# Swapping side chains on a nanobody against a bromodomain

The target is a bromo domain-containing protein from Rotaria sp. Silwood2.

Target sequence: MAWPFQKPVDIKDVPNYYSIIKDPMDLTTLKTKVMNSKFKTICDYIRDVNKIFNNCRQFNPINSTFSQCANVVDNYFRQLLENLMIKDYN

Starting nanobody, numbered sequentially: QVQLQESGGGSVQAGGSLKLSCAASGRIFAILLMGWFRQAPGQDREFVATILLDGGTLYADSVKGRFTISRDNAKNTGYLQMNSLKPEDTAVYYCAALIVESGYLLLLDVYWGQGTQVTVSS

Predicted complex (target, then binder):
């Protein structure tokens, strides 16, 4: 039992995952892309972060622990981005 | 460059209590989740509890009613109050956190502590 979002889903653990999720993303892959300067804009980075949450909700039932966690984390991450943008403009 | 440090582990008799702490330090913009996992020898790492930024909590069935997770956002510290401890709670307890780092991209990543031993004797 691993913390959600941390690593690419292993096909041995979840054989049908990649038949359902066509644009996978996880925090380890995300960090690797940051360290290799793969993001040209912050919007591109945010798009990959959103994939993590959207994939989790697409694969898992709406009331599952994983989907509920994705919703809370997504909402807080969005709030942090909005607060930072408001702070920067004011 | 975020680090998590657990403390508060130790040995206790069955029925006793311990309170674990997990202090996060480094370039932290926000801690979105904090949680605890445990690993007994020869076993896989097991989820124990998590606390969300909104205060919501999730517990493994084996610890519900006995363990309470909390956090102090001002100190970047999470806590696990463990009551009514049983010998089967014996494990190394690991803190984990999903953290937005301060910096150019607000990097989101998972961090783990080094673990703290909890031993519950009969």
């Amino acid at each position: 039992m691993a913390w959600p979002f941390q690593k690419p889903v292993d096909i041995k653990d979840v054989p049908n995952y990649y038949s359902i999720i066509k644009d996978p993303m996880d925090l380890t892959t995300l960090k690797t892309k940051v360290m290799n300067s793969k993001f040209k804009t912050i919007c591109d980075y945010i798009r990959d972060v959103n994939k993590i949450f959207n994939n989790c909700r697409q694969f898992n039932p709406i009331n599952s622990t994983f989907s509920q966690c994705a919703n809370v984390v997504d909402n807080y991450f969005r709030q942090l981005l909005e607060n930072l943008m408001i702070k920067d403009y004011n | 460059q975020v680090q998590l440090q657990e403390s508060g582990g130790g040995s206790v008799q069955a029925g006793g209590s311990l309170k674990l702490s997990c202090a996060a330090s480094g370039r932290i913009f926000a801690i979105l989740l904090m949680g605890w996992f445990r690993q007994a020898p020869g076993q896989d790492r097991e989820f124990v509890a998590t606390i969300l930024l909104d205060g919501g909590t999730l517990y493994a069935d084996s610890v519900k009613g006995r363990f309470t997770i909390s956090r102090d956002n001002a100190k970047n510290t999470g806590y696990l109050q463990m009551n009514s401890l049983k010998p089967e709670d014996t494990a190394v307890y690991y803190c984990a956190a999903l953290i937005v780092e301060s910096g150019y991209l607000l990097l989101l990543d998972v961090y783990w502590g080094q673990g703290t031993q909890v031993t519950v004797s009969s």

All structures and outcomes here are computed, not measured by experiment.

## L98M, L105Q and L106Y

Do L98M, L105Q and L106Y qualify as a predicted improvement?

Result: They don't; predicted binding goes down. These CDR3 leucines originally touch the target's V73, V34, I42 and L84. The candidate has no reliable pose, and no single swap can be blamed.

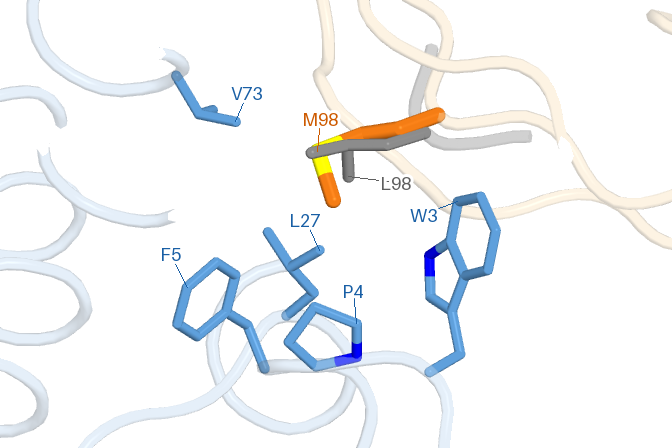
L98M near target W3, F5 and V73, with the old side chain gray, the new one orange and target residues blue. The close-ups each come from a single predicted structure, whose polar contacts are dashed; only those that persist from model to model count as bonds in the text.

## L33Y

Is L33Y better, worse or the same as the running best?

Result: Worse, as predicted. In CDR1, L33 nestles against the target's W3, C69 and V73. Tyrosine leaves the pose uncertain, perhaps because its rigid ring cannot fit among them.

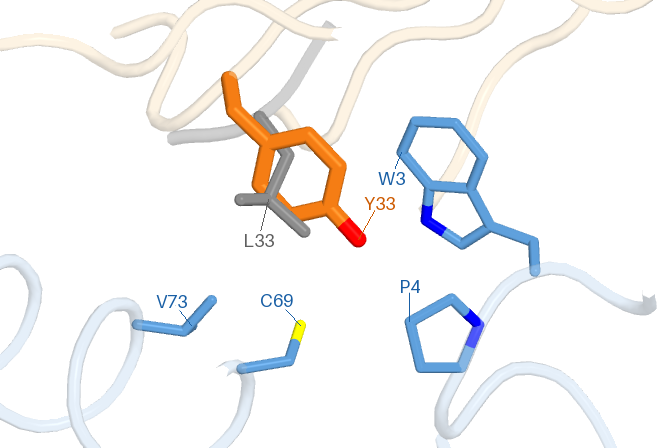
L33Y beside target W3, C69 and V73.

## L53F

Is binding gained or reduced with L53F?

Result: Neither; predicted binding is about unchanged. Leucine and phenylalanine both rest on the target's Y76 from CDR2, so the ring finds no new partner.

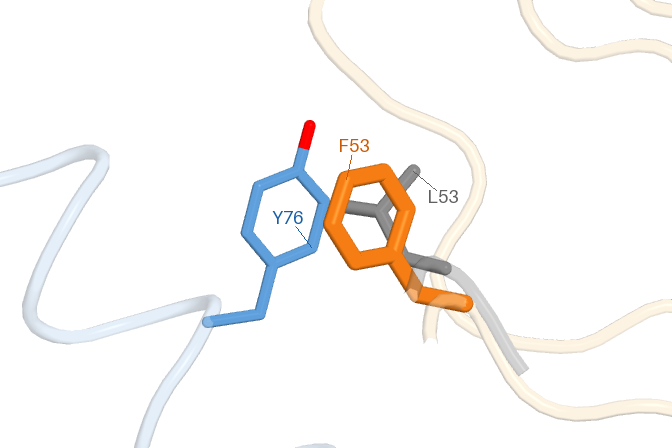
L53F beside target Y76.

## G35A and D54R

Do G35A and D54R strengthen the binder's hold?

Result: No, modelled binding gets weaker. Originally, G35 in CDR1 grazes the target's W3, and D54 in CDR2 makes a backbone hydrogen bond to target Y76. Added bulk or the reversed charge could explain why no dependable pose emerges.

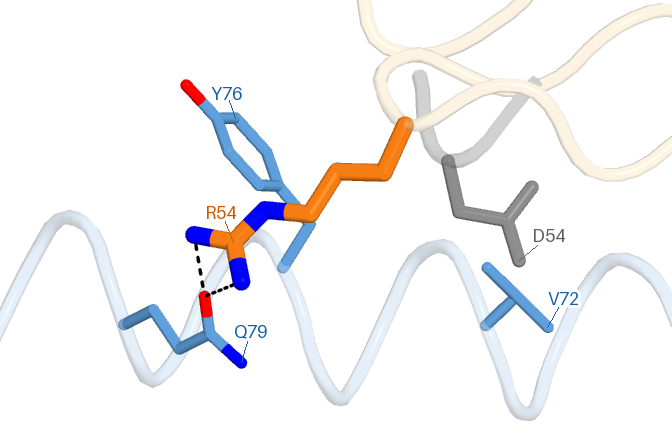
D54R near target V72, Y76 and Q79.

## F29L, D54N and L58F

What's the effect of F29L, D54N and L58F?

Result: Positive, by prediction. L29 in CDR1 keeps the contact with target L80, while uncharged N54 trades the backbone hydrogen bond for packing on target V72. In CDR2, F58 extends from target T65 to Q68 and C69.

The broader ring plausibly helps, but the swaps share the credit. All three enter the running best.

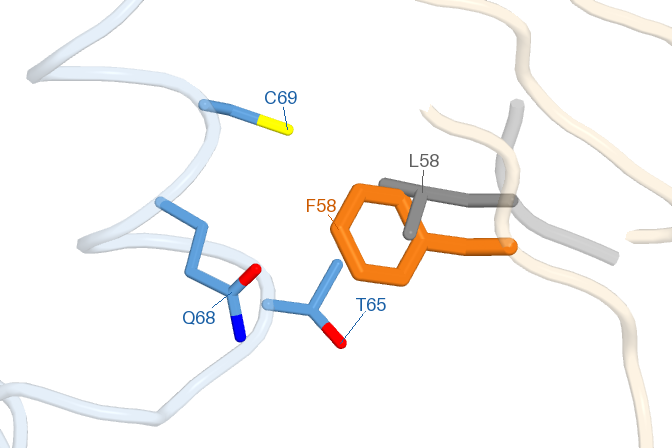
L58F beside target T65, Q68 and C69.

## V100N

Does V100N make this binder stickier?

Result: No, it is predicted to be about equally sticky. This CDR3 position leaves the target's F77 and L80 to pack and hydrogen-bond with Y76. The pose shifts, and gains and losses elsewhere seem to cancel. Valine stays.

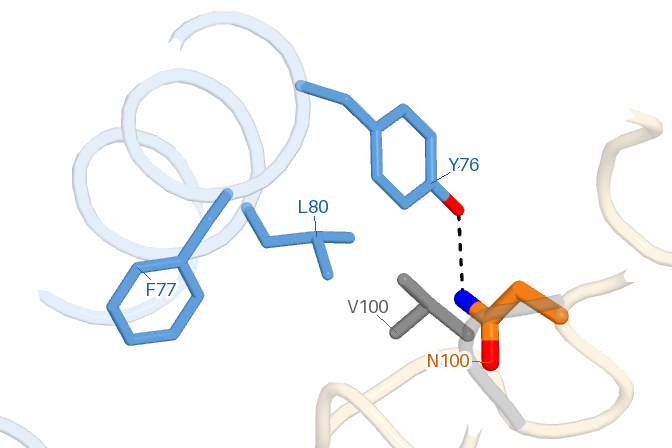
V100N near target Y76, F77 and L80.

## L52I, F58Y and L98V

Do L52I, F58Y and L98V earn a place?

Result: They don't; computed binding falls. I52 in CDR2 still meets target V72, but Y58 only brushes target Q68, losing T65 and C69. The shorter V98 moves from target V73 to W3. Thinner coverage of that helix may be the cost.

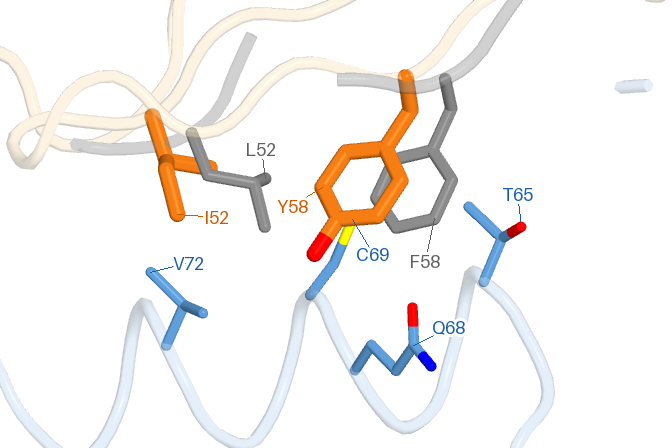
F58Y and L52I near target T65, Q68, C69 and V72.

## A30V, L32F and L108V

How does the candidate with A30V, L32F and L108V compare with the running best?

Result: Far worse, in the prediction. Beforehand, CDR1's A30 and L32 touch target L80 and V73, while CDR3's L108 packs on target L27 and makes a backbone hydrogen bond to Y45. The replacements are all hydrophobic, yet give no trustworthy pose, suggesting that shape matters too.

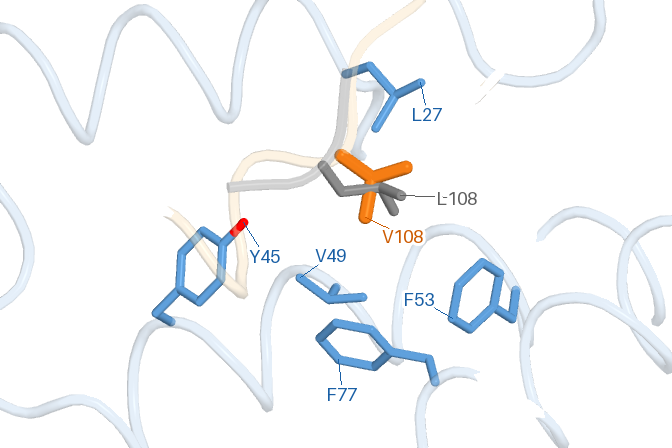
L108V, laid onto the earlier design's pose, near target L27, Y45, V49 and F53.

## L32N

Does L32N gain or lose binding?

Result: Predicted binding is reduced. Asparagine still touches target V73, but a polar amide is probably a poorer partner for valine. The binder's A30 also loses target L80, although its L106 picks up L81.

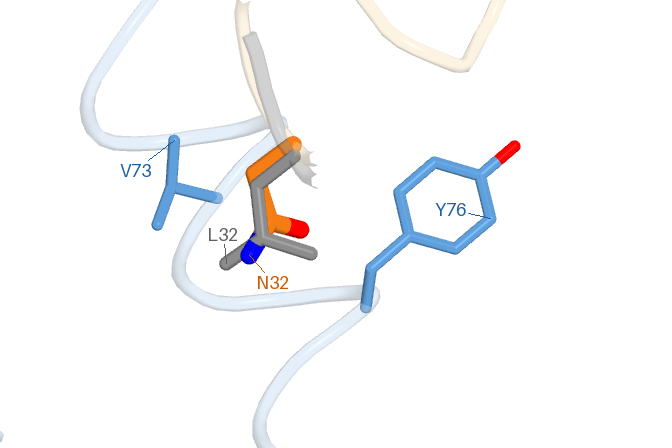
L32N beside target V73 and Y76.

## G35L

Does G35L tighten the binder's grip?

Result: No, the predicted grip weakens. Glycine only skims the target's W3, and leucine yields no convincing pose. That apparent gap may be room the tryptophan needs.

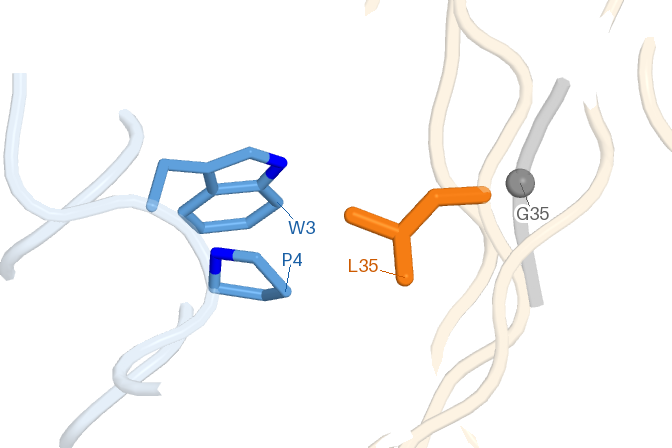
G35L near target W3 and P4.

## V110F

What does V110F do to binding?

Result: Neutral, as modelled. The CDR3 ring keeps valine's contacts with target W3 and Q6 and adds L27. The extra reach brings no clear benefit, so valine stays.

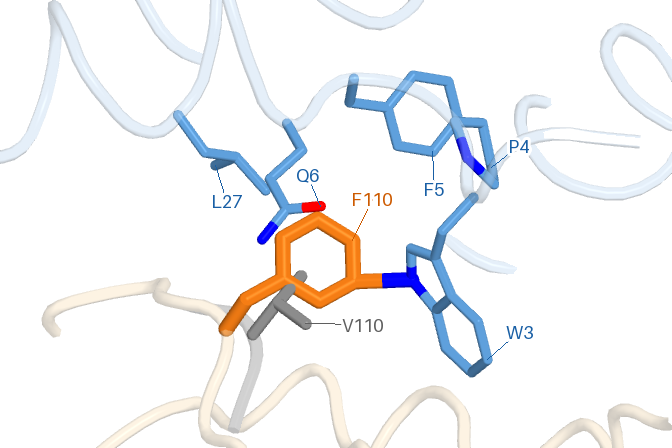
V110F among target W3, Q6 and L27.

## F58N, A96W and L106W

Do F58N, A96W and L106W make the binder stickier?

Result: No, it is predicted to be far less sticky, with no credible pose. F58N removes the ring covering target T65, Q68 and C69. The tryptophans add bulk in CDR3, where A96 meets target W3 and L106 meets target L84. Lost packing or crowding could be responsible.

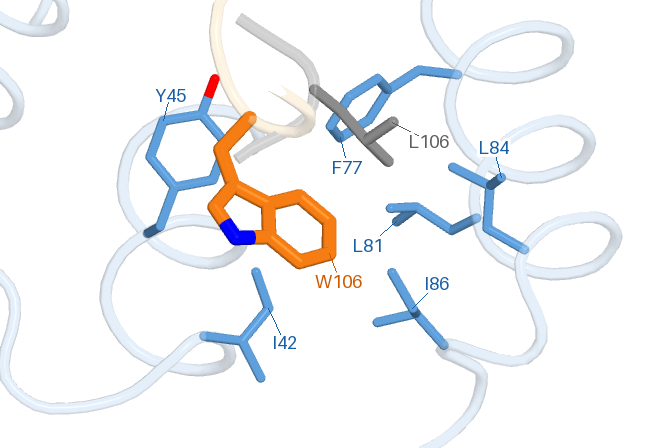
L106W near target I42, Y45, F77 and L84.

## L33M

If only improvements make the cut, does L33M qualify?

Result: It qualifies; predicted binding rises sharply. In the running best, L33 touches target W3 and V73. Methionine keeps both and regains C69, while the binder's T50 forms a hydrogen bond to W3.

A flexible, unbranched chain can probably thread into a space that tyrosine's ring cannot. M33 is carried forward.

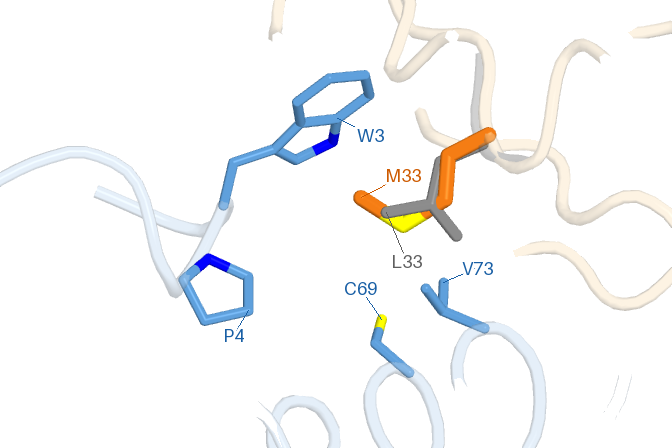
L33M among target W3, P4, C69 and V73.

## L52G, L53S and L107H

Is the candidate with L52G, L53S and L107H better, worse or the same?

Result: Predicted to be much worse, and its pose is uncertain. L52 covers target C69 and V72, L53 covers Y76, and CDR3's L107 covers V34 and Y45. Small or polar replacements likely strip away too much hydrophobic packing at once.

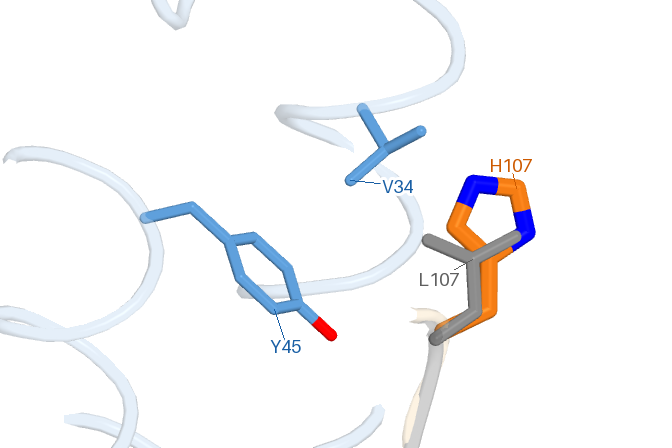
L107H beside target V34 and Y45.

## G35M

Is binding gained or reduced with G35M?

Result: Greatly reduced, by prediction. Methionine turns glycine's glancing touch on target W3 into real packing. However, the binder's T50 loses its hydrogen bond to W3, and its L107 loses target Y45. Filling this space seems to disturb the surrounding fit, despite new contacts elsewhere.

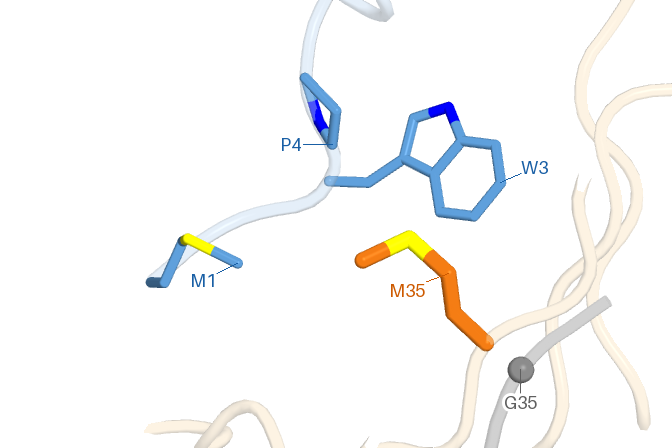
G35M near target M1, W3 and P4.

## L105Y

Does L105Y strengthen the hold on the target?

Result: No, computed binding gets weaker. Tyrosine keeps target V34, gives up I42, reaches F39 and Y45, and hydrogen-bonds to F39's backbone. Meanwhile the binder's L107 loses Y45, so the ring may be displacing a useful neighbor.

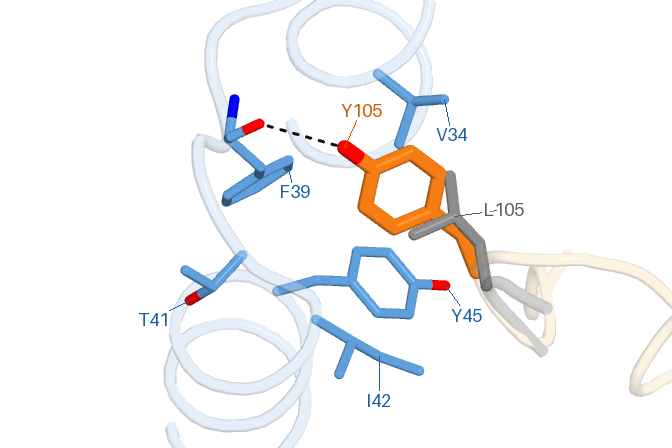
L105Y among target V34, F39, I42 and Y45.

## V110T

What's the verdict on V110T?

Result: Positive, as modelled. Threonine preserves valine's packing on target W3 and Q6 and hydrogen-bonds to W3, while the binder's T50 loses its own bond there. The binder's M33, T50 and L98 also gain target P4, M1 and F5, respectively.

A valine-sized side chain with a hydroxyl seems to suit this partly polar spot. T110 joins the running best.

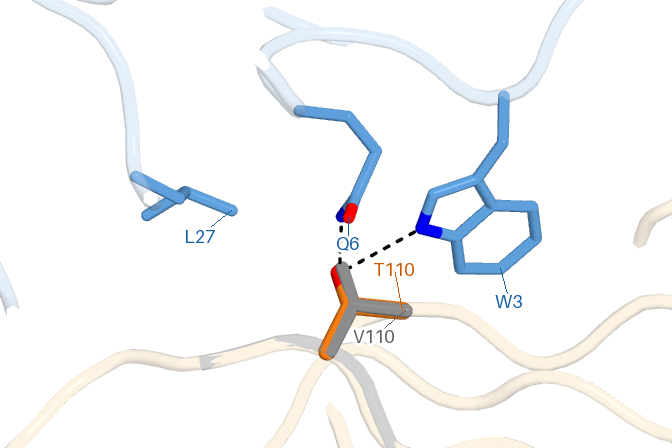
V110T near target W3, Q6 and L27.

## L53F and A97Y

Do L53F and A97Y make for a stickier binder?

Result: No, less sticky in the prediction. F53 keeps target Y76, and CDR3's Y97, like alanine, hardly reaches target W3. Other contacts shuffle, with the binder's M33 losing target C69. L53F alone was neutral in an earlier design, which casts suspicion on A97Y without isolating it.

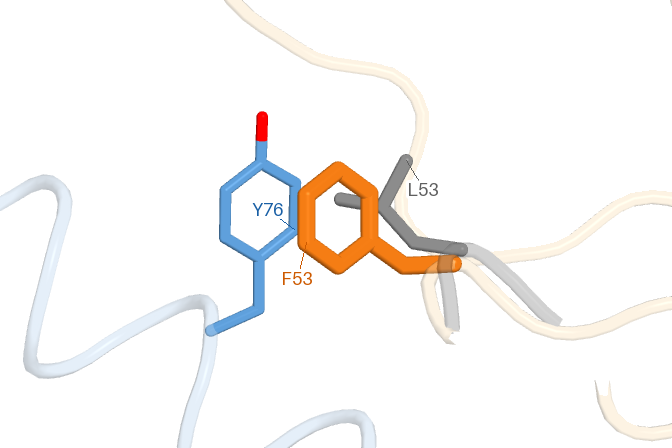
L53F next to target Y76.

## L53I and L105G

Are L53I and L105G worth keeping?

Result: They are; predicted binding goes up. I53 stays on target Y76, while G105 gives up target I42 and has no stable contact. The binder's T50 regains its hydrogen bond to target W3, but its L106 loses the backbone bond to target Y45.

These contacts don't clearly explain the gain, though glycine might let CDR3 settle differently. Both swaps are carried forward.

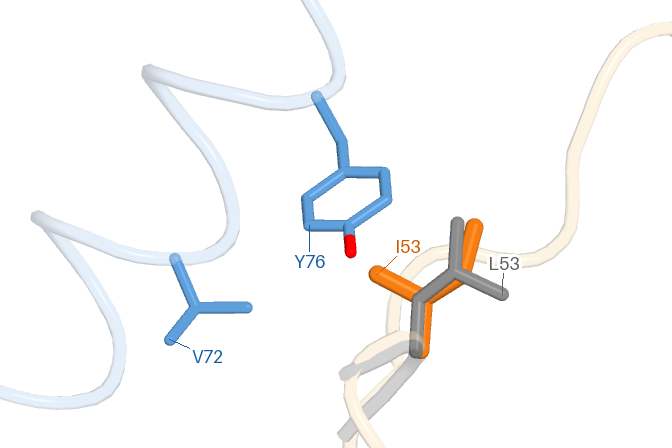
L53I near target V72 and Y76.

## The overall best

The best design carries F29L, L33M, L53I, D54N, L58F, L105G and V110T. It has a confidently modelled interface and is predicted to bind far better than the start.

Its sequence: QVQLQESGGGSVQAGGSLKLSCAASGRILAILMMGWFRQAPGQDREFVATILINGGTFYADSVKGRFTISRDNAKNTGYLQMNSLKPEDTAVYYCAALIVESGYGLLLDTYWGQGTQVTVSS

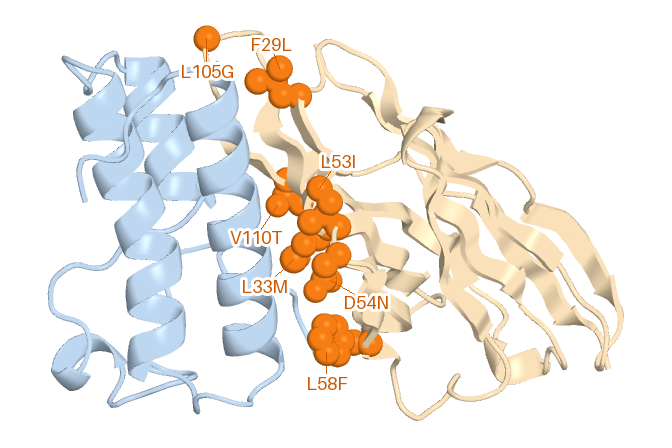
The final complex, with the target pale blue, the binder pale orange and side chains that differ from the start as orange spheres.

## What this target wants

The predictions favor a close fit around the target's W3, supplied by the binder's M33, F37, T50, A96 and T110. Flexible methionine at 33 gives the clearest single gain. Threonine suits 110, where it ends up hydrogen-bonding to target Q6.

Along the target's helical surface from T65 to L80, they favor mostly hydrophobic partners: L29, L32, L52, I53, F58, L98 and V100, with neutral N54 alongside. In CDR3, L106 packs on target I42 and F77, L108 meets target L27 and Y45, and D109 forms a salt bridge with target K31. Position 105 can do without a side chain, at least alongside I53.

They disfavor replacing the binder's G35, putting tyrosine at 33 or 105, making 32 polar, and removing several packing leucines together. Extra contacts alone are a poor guide: in these models, added bulk can touch more of the target and still fit less well.